# Recognizing a Mixed Sheet Surface on SecB

A protein surface built largely from β-strands poses an awkward chemical problem: nonpolar side chains lie among charged ones, and a partner must cover the first kind without stranding the second away from water. The target here, preprotein translocase subunit SecB from Variovorax, presents such a surface to a 63-residue minibinder. All structures and binding effects described are computed, not measured.

Target sequence: MNAQILHLDRIEFSTIKIETNSGEFTRDDTFPQLTFDFDNVTVLTRSDLLFPPDQAEDPRAFILIYGIKVESDSAKKKEIQIPYDIEIEALGYFRYVGGDEFKGAERFRAVRFSGYQILYGAIREMVSNLTARGRNGLWHLPARNFGAVAKSRSDQDEENRQELLKTLSAPNTPAAKTIENKSPKRNRAKQAE

Starting binder: MERVFKTPGEYLLNHPEVKFYFEAVKFELEYLKEHGLKYSPELEEEIKKAFEEYRKEKEKKKR

Backbone model:
């Protein structure tokens, strides 16, 4: 029927980087992909969730940014060889079209949970396509669970939204305003410090 | 194991394509509310035309 609460309007890739590394790699006995244990790899991730600051009272338009990076330094042990260095970042443009049943942190959680799955799926397919004819063989990124990350990041989004709402109602004083205007913004979904 | 690294997403809020997207979504949601409508695919062309007229009128008022 019409029970969708989140619409995806667009996916973009802002970064697509891949480099083939040296080494010997084993293909799976049954499937054409490489046998590789990702438990031995530290995957670097980045994420941010944007909404229009002038809609902070009831944000319904979002851009989710999700990127991953795996490189030779990501191996947890020296003997682990990484077949490809990759860095891929995707942007998802989302509309929240549901009602008020999801507000605040729960709306952010809905966007992030679905958004992470969509963007990571797109990144997985990009890596598979890029490595399908790669010298070291097809490298298939693993499935990932986004439940915990979506919850923790969405709680932070709500805190940032509430801080933004306070700032919009605060009187403008020259000294305090000047200092705040030069500081990093707090209305972003996630800032790693 | 995962690590989180900083992203400069703030720059995107000022990008013309992002501003256009946010304006278009806001207009569509307000249009649906004003007309007591729910989103459906057959409304896309109607809303697109209305948004284009809204932008033309907005451009004239700035002149």
């Amino acid at each position: 029927m019409n029970a969708q609460i989140l619409h995806l309007d667009r996916i973009e890739f802002s970064t697509i980087k891949i480099e083939t590394n040296s080494g010997e790699f084993t293909r799976d006995d049954t499937f054409p992909q490489l046998t590789f244990d990702f438990d031995n790899v530290t995957v670097l991730t980045r994420s941010d969730l944007l909404f229009p600051p002038d809609q902070a009272e009831d944000p319904r338009a979002f851009i989710l940014i999700y990127g991953i990076k795996v490189e030779s330094d990501s191996a947890k042990k020296k003997e682990i060889q990484i077949p490809y260095d990759i860095e891929i970042e995707a942007l998802g443009y989302f509309r929240y079209v549901g009602g008020d049943e999801f507000k605040g942190a729960e709306r952010f959680r809905a966007v992030r949970f679905s958004g992470y799955q969509i963007l990571y799926g797109a990144i997985r397919e990009m890596v598979s396509n890029l490595t399908a004819r790669g010298r070291n063989g097809l490298w298939h990124l693993p499935a990932r669970n986004f439940g915990a990350v979506a919850k923790s990041r969405s709680d932070q989004d709500e805190e940032n939204r509430q801080e933004l709402l306070k700032t919009l109602s605060a009187p403008n004083t020259p000294a305090a305003k000047t200092i705040e205007n030069k500081s990093p913004k707090r209305n972003r979904a996630k800032q790693a410090e | 194991m995962e690590r989180v690294f900083k992203t400069p997403g703030e720059y995107l809020l000022n990008h013309p394509e992002v501003k256009f997207y946010f304006e278009a979504v806001k207009f569509e949601l307000e249009y649906l509310k004003e007309h007591g409508l729910k989103y459906s695919p057959e409304l896309e062309e109607e809303i697109k035309k209305a948004f284009e007229e809204y932008r033309k009128e907005k451009e004239k008022k700035k002149r």

Each round mutates the baseline, meaning the best binder so far, and its mutations are kept only if the variant improves on it.

## The second helix and its neighbors

Round 1 tests F22Y. In this binder, the mutation is predicted to reduce binding sharply. The original Phe22, on the binder's second helix, rests against a nonpolar patch formed by target Phe51, Pro52, Ala61, Phe62 and Ile63. With tyrosine there, the binder cannot be placed reliably. The added hydroxyl may be hard to accommodate in this particular arrangement of the interface.

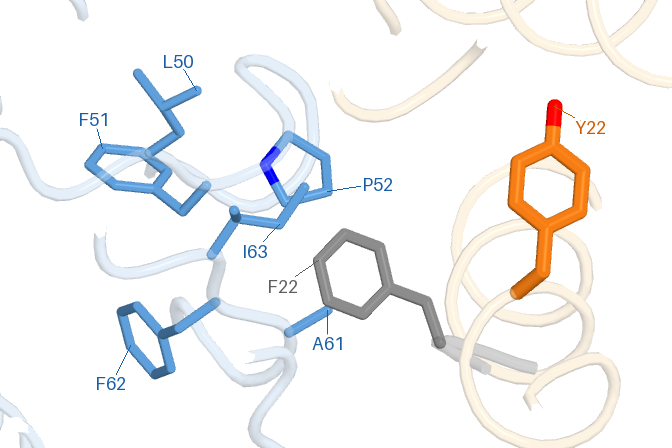
F22Y is shown with the old side chain in gray, the new one in orange, and target residues including Phe51, Pro52 and Ile63 in blue. Here and below, any dashes link polar atoms that lie close in one sampled model; only those that persist from model to model count as bonds in the text.

Round 2 tests K6L+Y11N+F22L+K38R. The variant's predicted affinity is far lower than the baseline's. Of the replaced binder residues, only Phe22 has steady target contacts, and the variant finds no convincing placement. Losing the ring is a plausible cause, although the other mutations could disturb the binder's own fold.

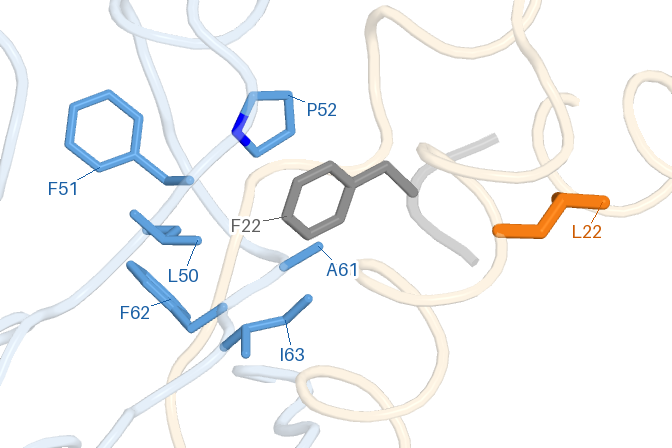
F22L is overlaid on the baseline pose, beside target Phe51, Pro52, Ala61 and Ile63.

Round 3 tests F5M+G9P+L13V+F22R. Of baseline and variant, the better predicted binder is the baseline, by far. In it, binder Phe5 lies against target Arg46, Leu13 meets target Pro53, and Gly9 grazes target Asp48 and Leu50. The variant's position is uncertain. A charge facing the nonpolar patch and a proline in the first helix are both reasonable suspects.

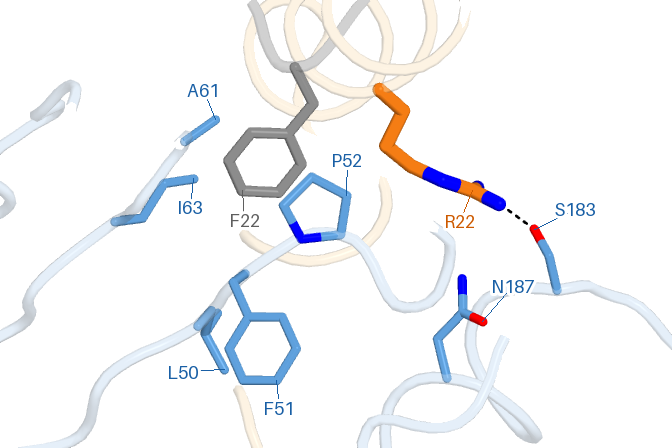
F22R is shown with target Leu50, Phe51, Pro52, Ala61 and Ile63.

Round 4 tests G9W+Y21Q+L29E+Y39M. This variant is expected to bind much less strongly. Binder Tyr21 ordinarily lies against target Tyr93 and hydrogen-bonds to target Asp9 and the Phe94 backbone, while binder Leu29 and Tyr39 touch target Arg60 and His7, respectively. No dependable complex emerges. Glutamine may be a poor substitute for the ring, or tryptophan too large for glycine's place.

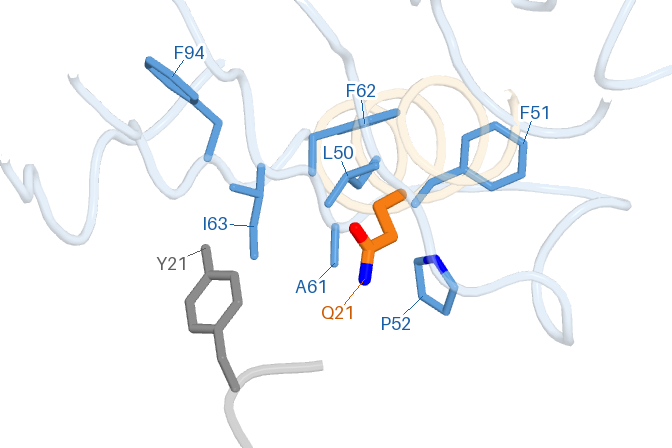
Y21Q is overlaid on the baseline pose, with target Ala61, Ile63 and Phe94 among the residues drawn.

## The flanks of the interface

Round 5 tests V4I+F5K. In this binder, the pair leaves predicted binding about unchanged. Binder position 4 has no steady partner before or after, and Lys5 gives up the ring's contact with target Arg46. The binder shifts, bringing its Leu13 and Phe22 onto target Leu50 and its Tyr21 onto target Ile63, which may offset the loss.

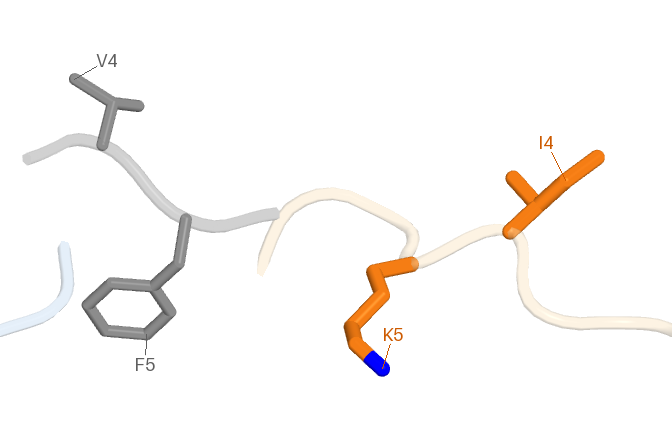
V4I+F5K is shown with the old binder overlaid on the new pose and no target residue near enough to draw.

Round 6 tests Y21H+L29Y+Y39D. The variant's computed affinity is much the same as the baseline's. Binder His21 loses the hydrogen bond to target Asp9 but keeps the one to the Phe94 backbone, and lies against target Asp9, Ile63, Tyr93 and Phe94. Binder Tyr29 still meets target Arg60, whereas Asp39 releases target His7. With some repositioning, another polar ring seems able to serve at position 21.

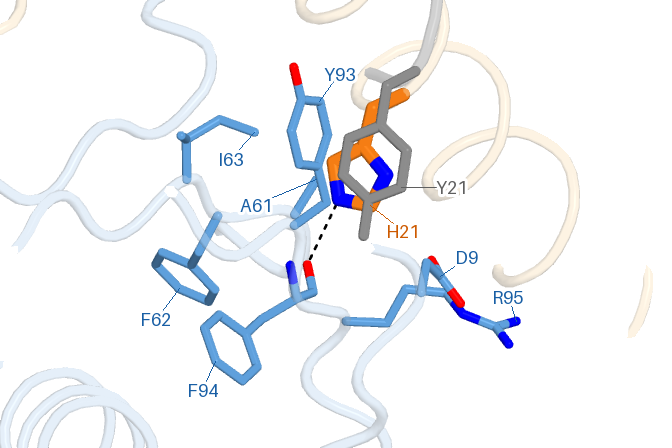
Y21H is shown among target Asp9, Ile63, Tyr93 and Phe94.

Round 7 tests F5E. Between baseline and variant, neither is clearly the better predicted binder. Binder Glu5 leaves target Arg46, touches Leu44 and forms main-chain hydrogen bonds with target Thr45 and Ser47. Meanwhile binder Leu12 and Leu13 lose target Leu91 and Pro53, so gains and losses may cancel. The starting design remains the baseline.

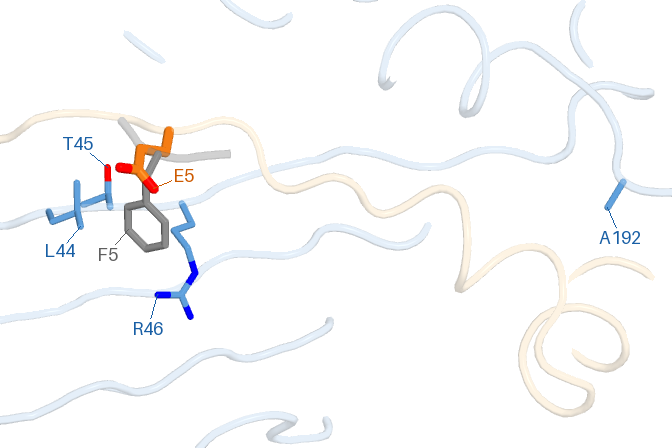
F5E is shown beside target Leu44, Thr45 and Arg46.

## The helices and the loop before them

Round 8 tests E10Q+L12Y+F22Y+L29S. The variant is predicted to bind more strongly and becomes the baseline. Binder Tyr12, on the first helix, preserves leucine's contacts with target Leu50, Ile65 and Leu91 and adds a hydrogen bond to Glu89. Tyrosine suits such a boundary, where nonpolar surface adjoins a carboxylate. Binder Tyr22 keeps its patch except for target Phe62, Ser29 only brushes target Arg60, and position 10 still has no steady partner.

F22Y, so damaging alone, is tolerated in this company. The binder has shifted, perhaps making room for the hydroxyl, but no single mutation can take the credit.

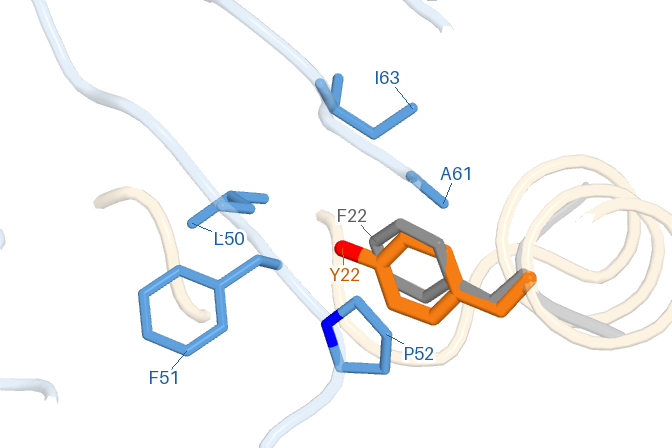
F22Y is shown with the old binder overlaid on the new pose, near target Phe51, Pro52, Ala61 and Ile63.

Round 9 tests F5E+T7S. In this binder, the pair boosts predicted binding, and both are kept. Binder Glu5 trades ring contacts with target Arg46, Gly67 and Ile68 for a salt bridge to Arg46, contact with Leu44 and a main-chain bond to Thr45. In the same binder loop, Ser7 hydrogen-bonds to target Asp48, where threonine had only skimmed Arg46. As the pose adjusts, binder Glu2 pairs with target Arg144 and binder Arg3 bonds to the backbone of target Val43. Since F5E was neutral earlier, the gain may depend on Ser7 or on the changed background.

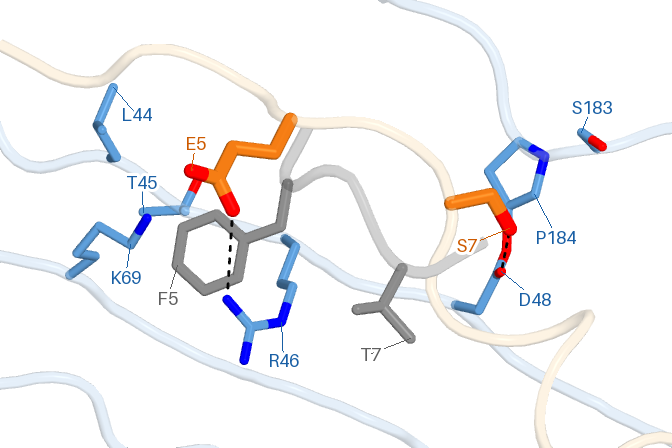
F5E+T7S is shown with target Leu44, Thr45, Arg46 and Asp48.

Round 10 tests E2A+Y22K+S29G. Modelled affinity falls far below the baseline's, and no reliable complex is found. The mutations remove binder Glu2's salt bridge to target Arg144 and the Tyr22 ring that covers target Phe51, Pro52, Ala61 and Ile63. Lysine probably suits that patch poorly, and glycine may also loosen the binder's helix.

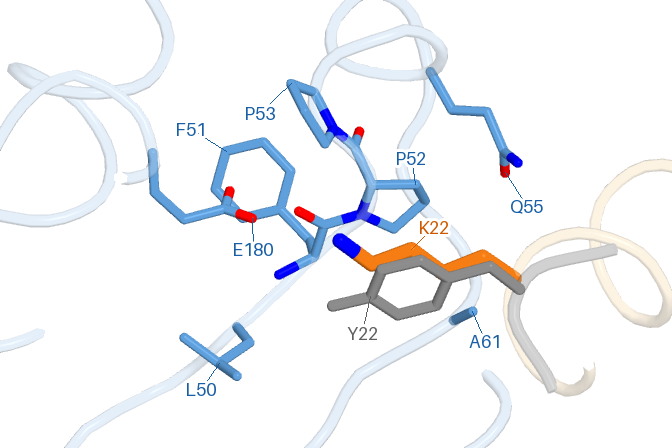
Y22K is overlaid on the baseline pose, near target Phe51, Pro52 and Ala61.

Round 11 tests E2I+Y12F+Y21V. Of the two designs, the baseline is predicted to be much the better binder. Besides giving up the salt bridge to target Arg144, the variant lacks the hydroxyl through which binder Tyr12 bonds to target Ser14 and Glu89. It also loses binder Tyr21, whose hydrogen bonds reach target Asp9 and the backbone of Phe94 and Arg95. No trustworthy pose remains, and these losses cannot be weighed separately.

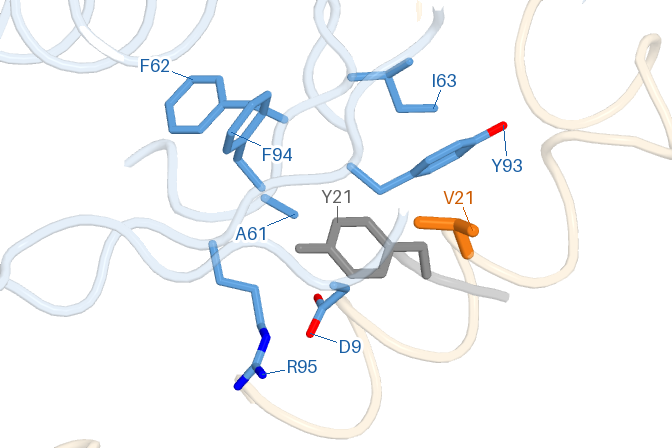
Y21V is shown with target Asp9, Tyr93, Phe94 and Arg95.

Round 12 tests P8F+L13T+V25R. This variant is expected to bind far less strongly, and its placement is unresolved. In the baseline, binder Pro8 nestles against target Arg46, Ser47, Asp48 and Ile65, while binder Leu13 makes only glancing contact. Binder Val25 sits against target Arg60, Ala61 and Arg95. Larger residues may crowd the two snug sites, and an arginine at 25 would face like charges.

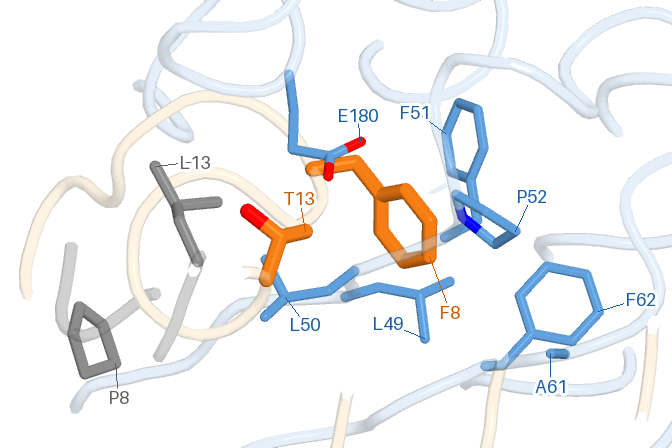
P8F+L13T is overlaid on the baseline pose, with target Leu49, Leu50, Phe51 and Pro52.

## The N-terminal strand, connecting loop and second helix

Round 13 tests H15D. In this binder, the mutation improves computed binding and is carried forward. Neither residue at this loop position steadily touches the target. Elsewhere, binder Glu17 is no longer close to the like-charged target Glu12, while binder Arg3 loses contact with target Thr42 and a backbone hydrogen bond to Thr45. The contacts do not clearly explain the gain.

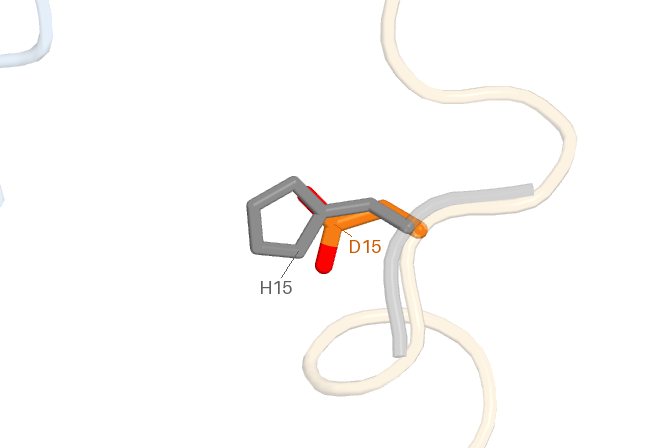
H15D is shown with no target residue close enough to draw.

Round 14 tests E2W+K19L+H35R. The variant's predicted affinity is higher, and it becomes the baseline. On the binder's N-terminal strand, Trp2 forfeits the salt bridge to target Arg144 but still lies against that residue and Thr45, and now also reaches target Val43, Tyr120 and Pro142. Binder Arg3 regains its backbone bond to target Thr45. Positions 19 and 35 of the binder have no steady contacts before or after, so the broad indole ring is the likeliest contributor, though it is not tested alone.

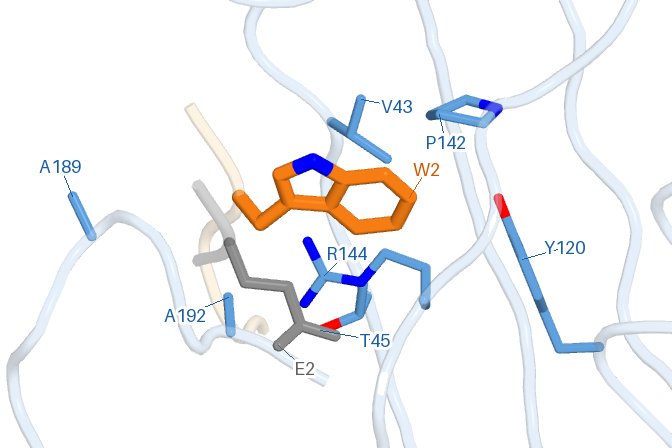
E2W is shown among target Val43, Thr45, Tyr120, Pro142 and Arg144.

Round 15 tests E28D. Of baseline and variant, the predictions favor the baseline by a wide margin. Binder Glu28, on the second helix, lies along target Arg95 and forms a salt bridge with it, whereas the variant has no well-defined pose. Aspartate keeps the charge but is a methylene shorter, suggesting that reach matters. Its weaker preference for helices may contribute too.

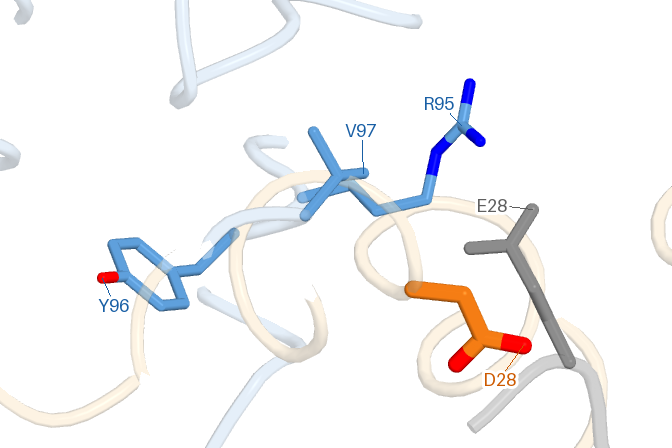
E28D is overlaid on the baseline pose, beside target Arg95, Tyr96 and Val97.

Round 16 tests W2E+Y22F. The variant is predicted to bind less strongly and is set aside. Binder Glu2 recovers the salt bridge to target Arg144 but loses tryptophan's packing, and backbone bonds from binder Met1 to target Val41 and from binder Arg3 to target Thr45 lapse. Binder Phe22 adds target Leu50, Phe62 and Ile63 to tyrosine's contacts. This points toward position 2 as the source of the loss, without isolating it.

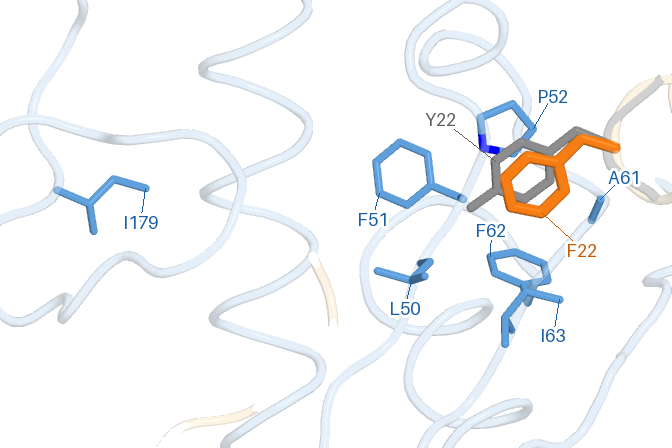
Y22F is shown with target Leu50, Phe51, Pro52, Ala61, Phe62 and Ile63.

## The whole interface

The best design is that of round 14, predicted to bind far better than the start, with a confidently modelled interface. It carries E2W+F5E+T7S+E10Q+L12Y+H15D+K19L+F22Y+L29S+H35R.

Final binder: MWRVEKSPGQYYLNDPEVLFYYEAVKFESEYLKERGLKYSPELEEEIKKAFEEYRKEKEKKKR

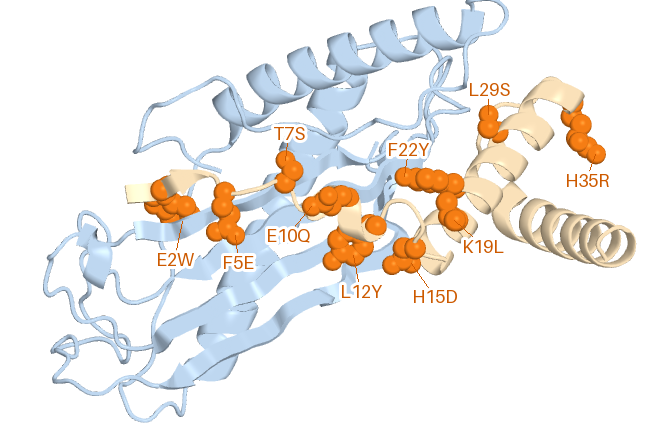
The final complex is shown with the target in pale blue, the binder in pale orange, and side chains that differ from the start as orange spheres.

The predictions favor a binder whose N-terminal backbone pairs with target Val41, Val43 and Thr45, with a large aromatic at position 2 reaching target Tyr120 and Pro142. They favor polar rings where nonpolar surface meets charge: binder Tyr12 beside target Leu91 and Glu89, and binder Tyr21 beside target Tyr93 and Asp9. Over target Phe51 and Pro52, binder position 22 takes phenylalanine or, depending on its surroundings, tyrosine. Binder Glu17 answers target Arg10, while binder Glu28 and Glu44 answer target Arg95. Binder Asp15 is also favored, despite lacking a direct partner.

The predictions argue most directly against shortening binder Glu28. On the weaker evidence of combined mutations, they also disfavor aliphatic or positively charged residues at binder position 22, loss of the ring at 21, and bulky replacements for the binder's compact Pro8, Gly9 and Val25.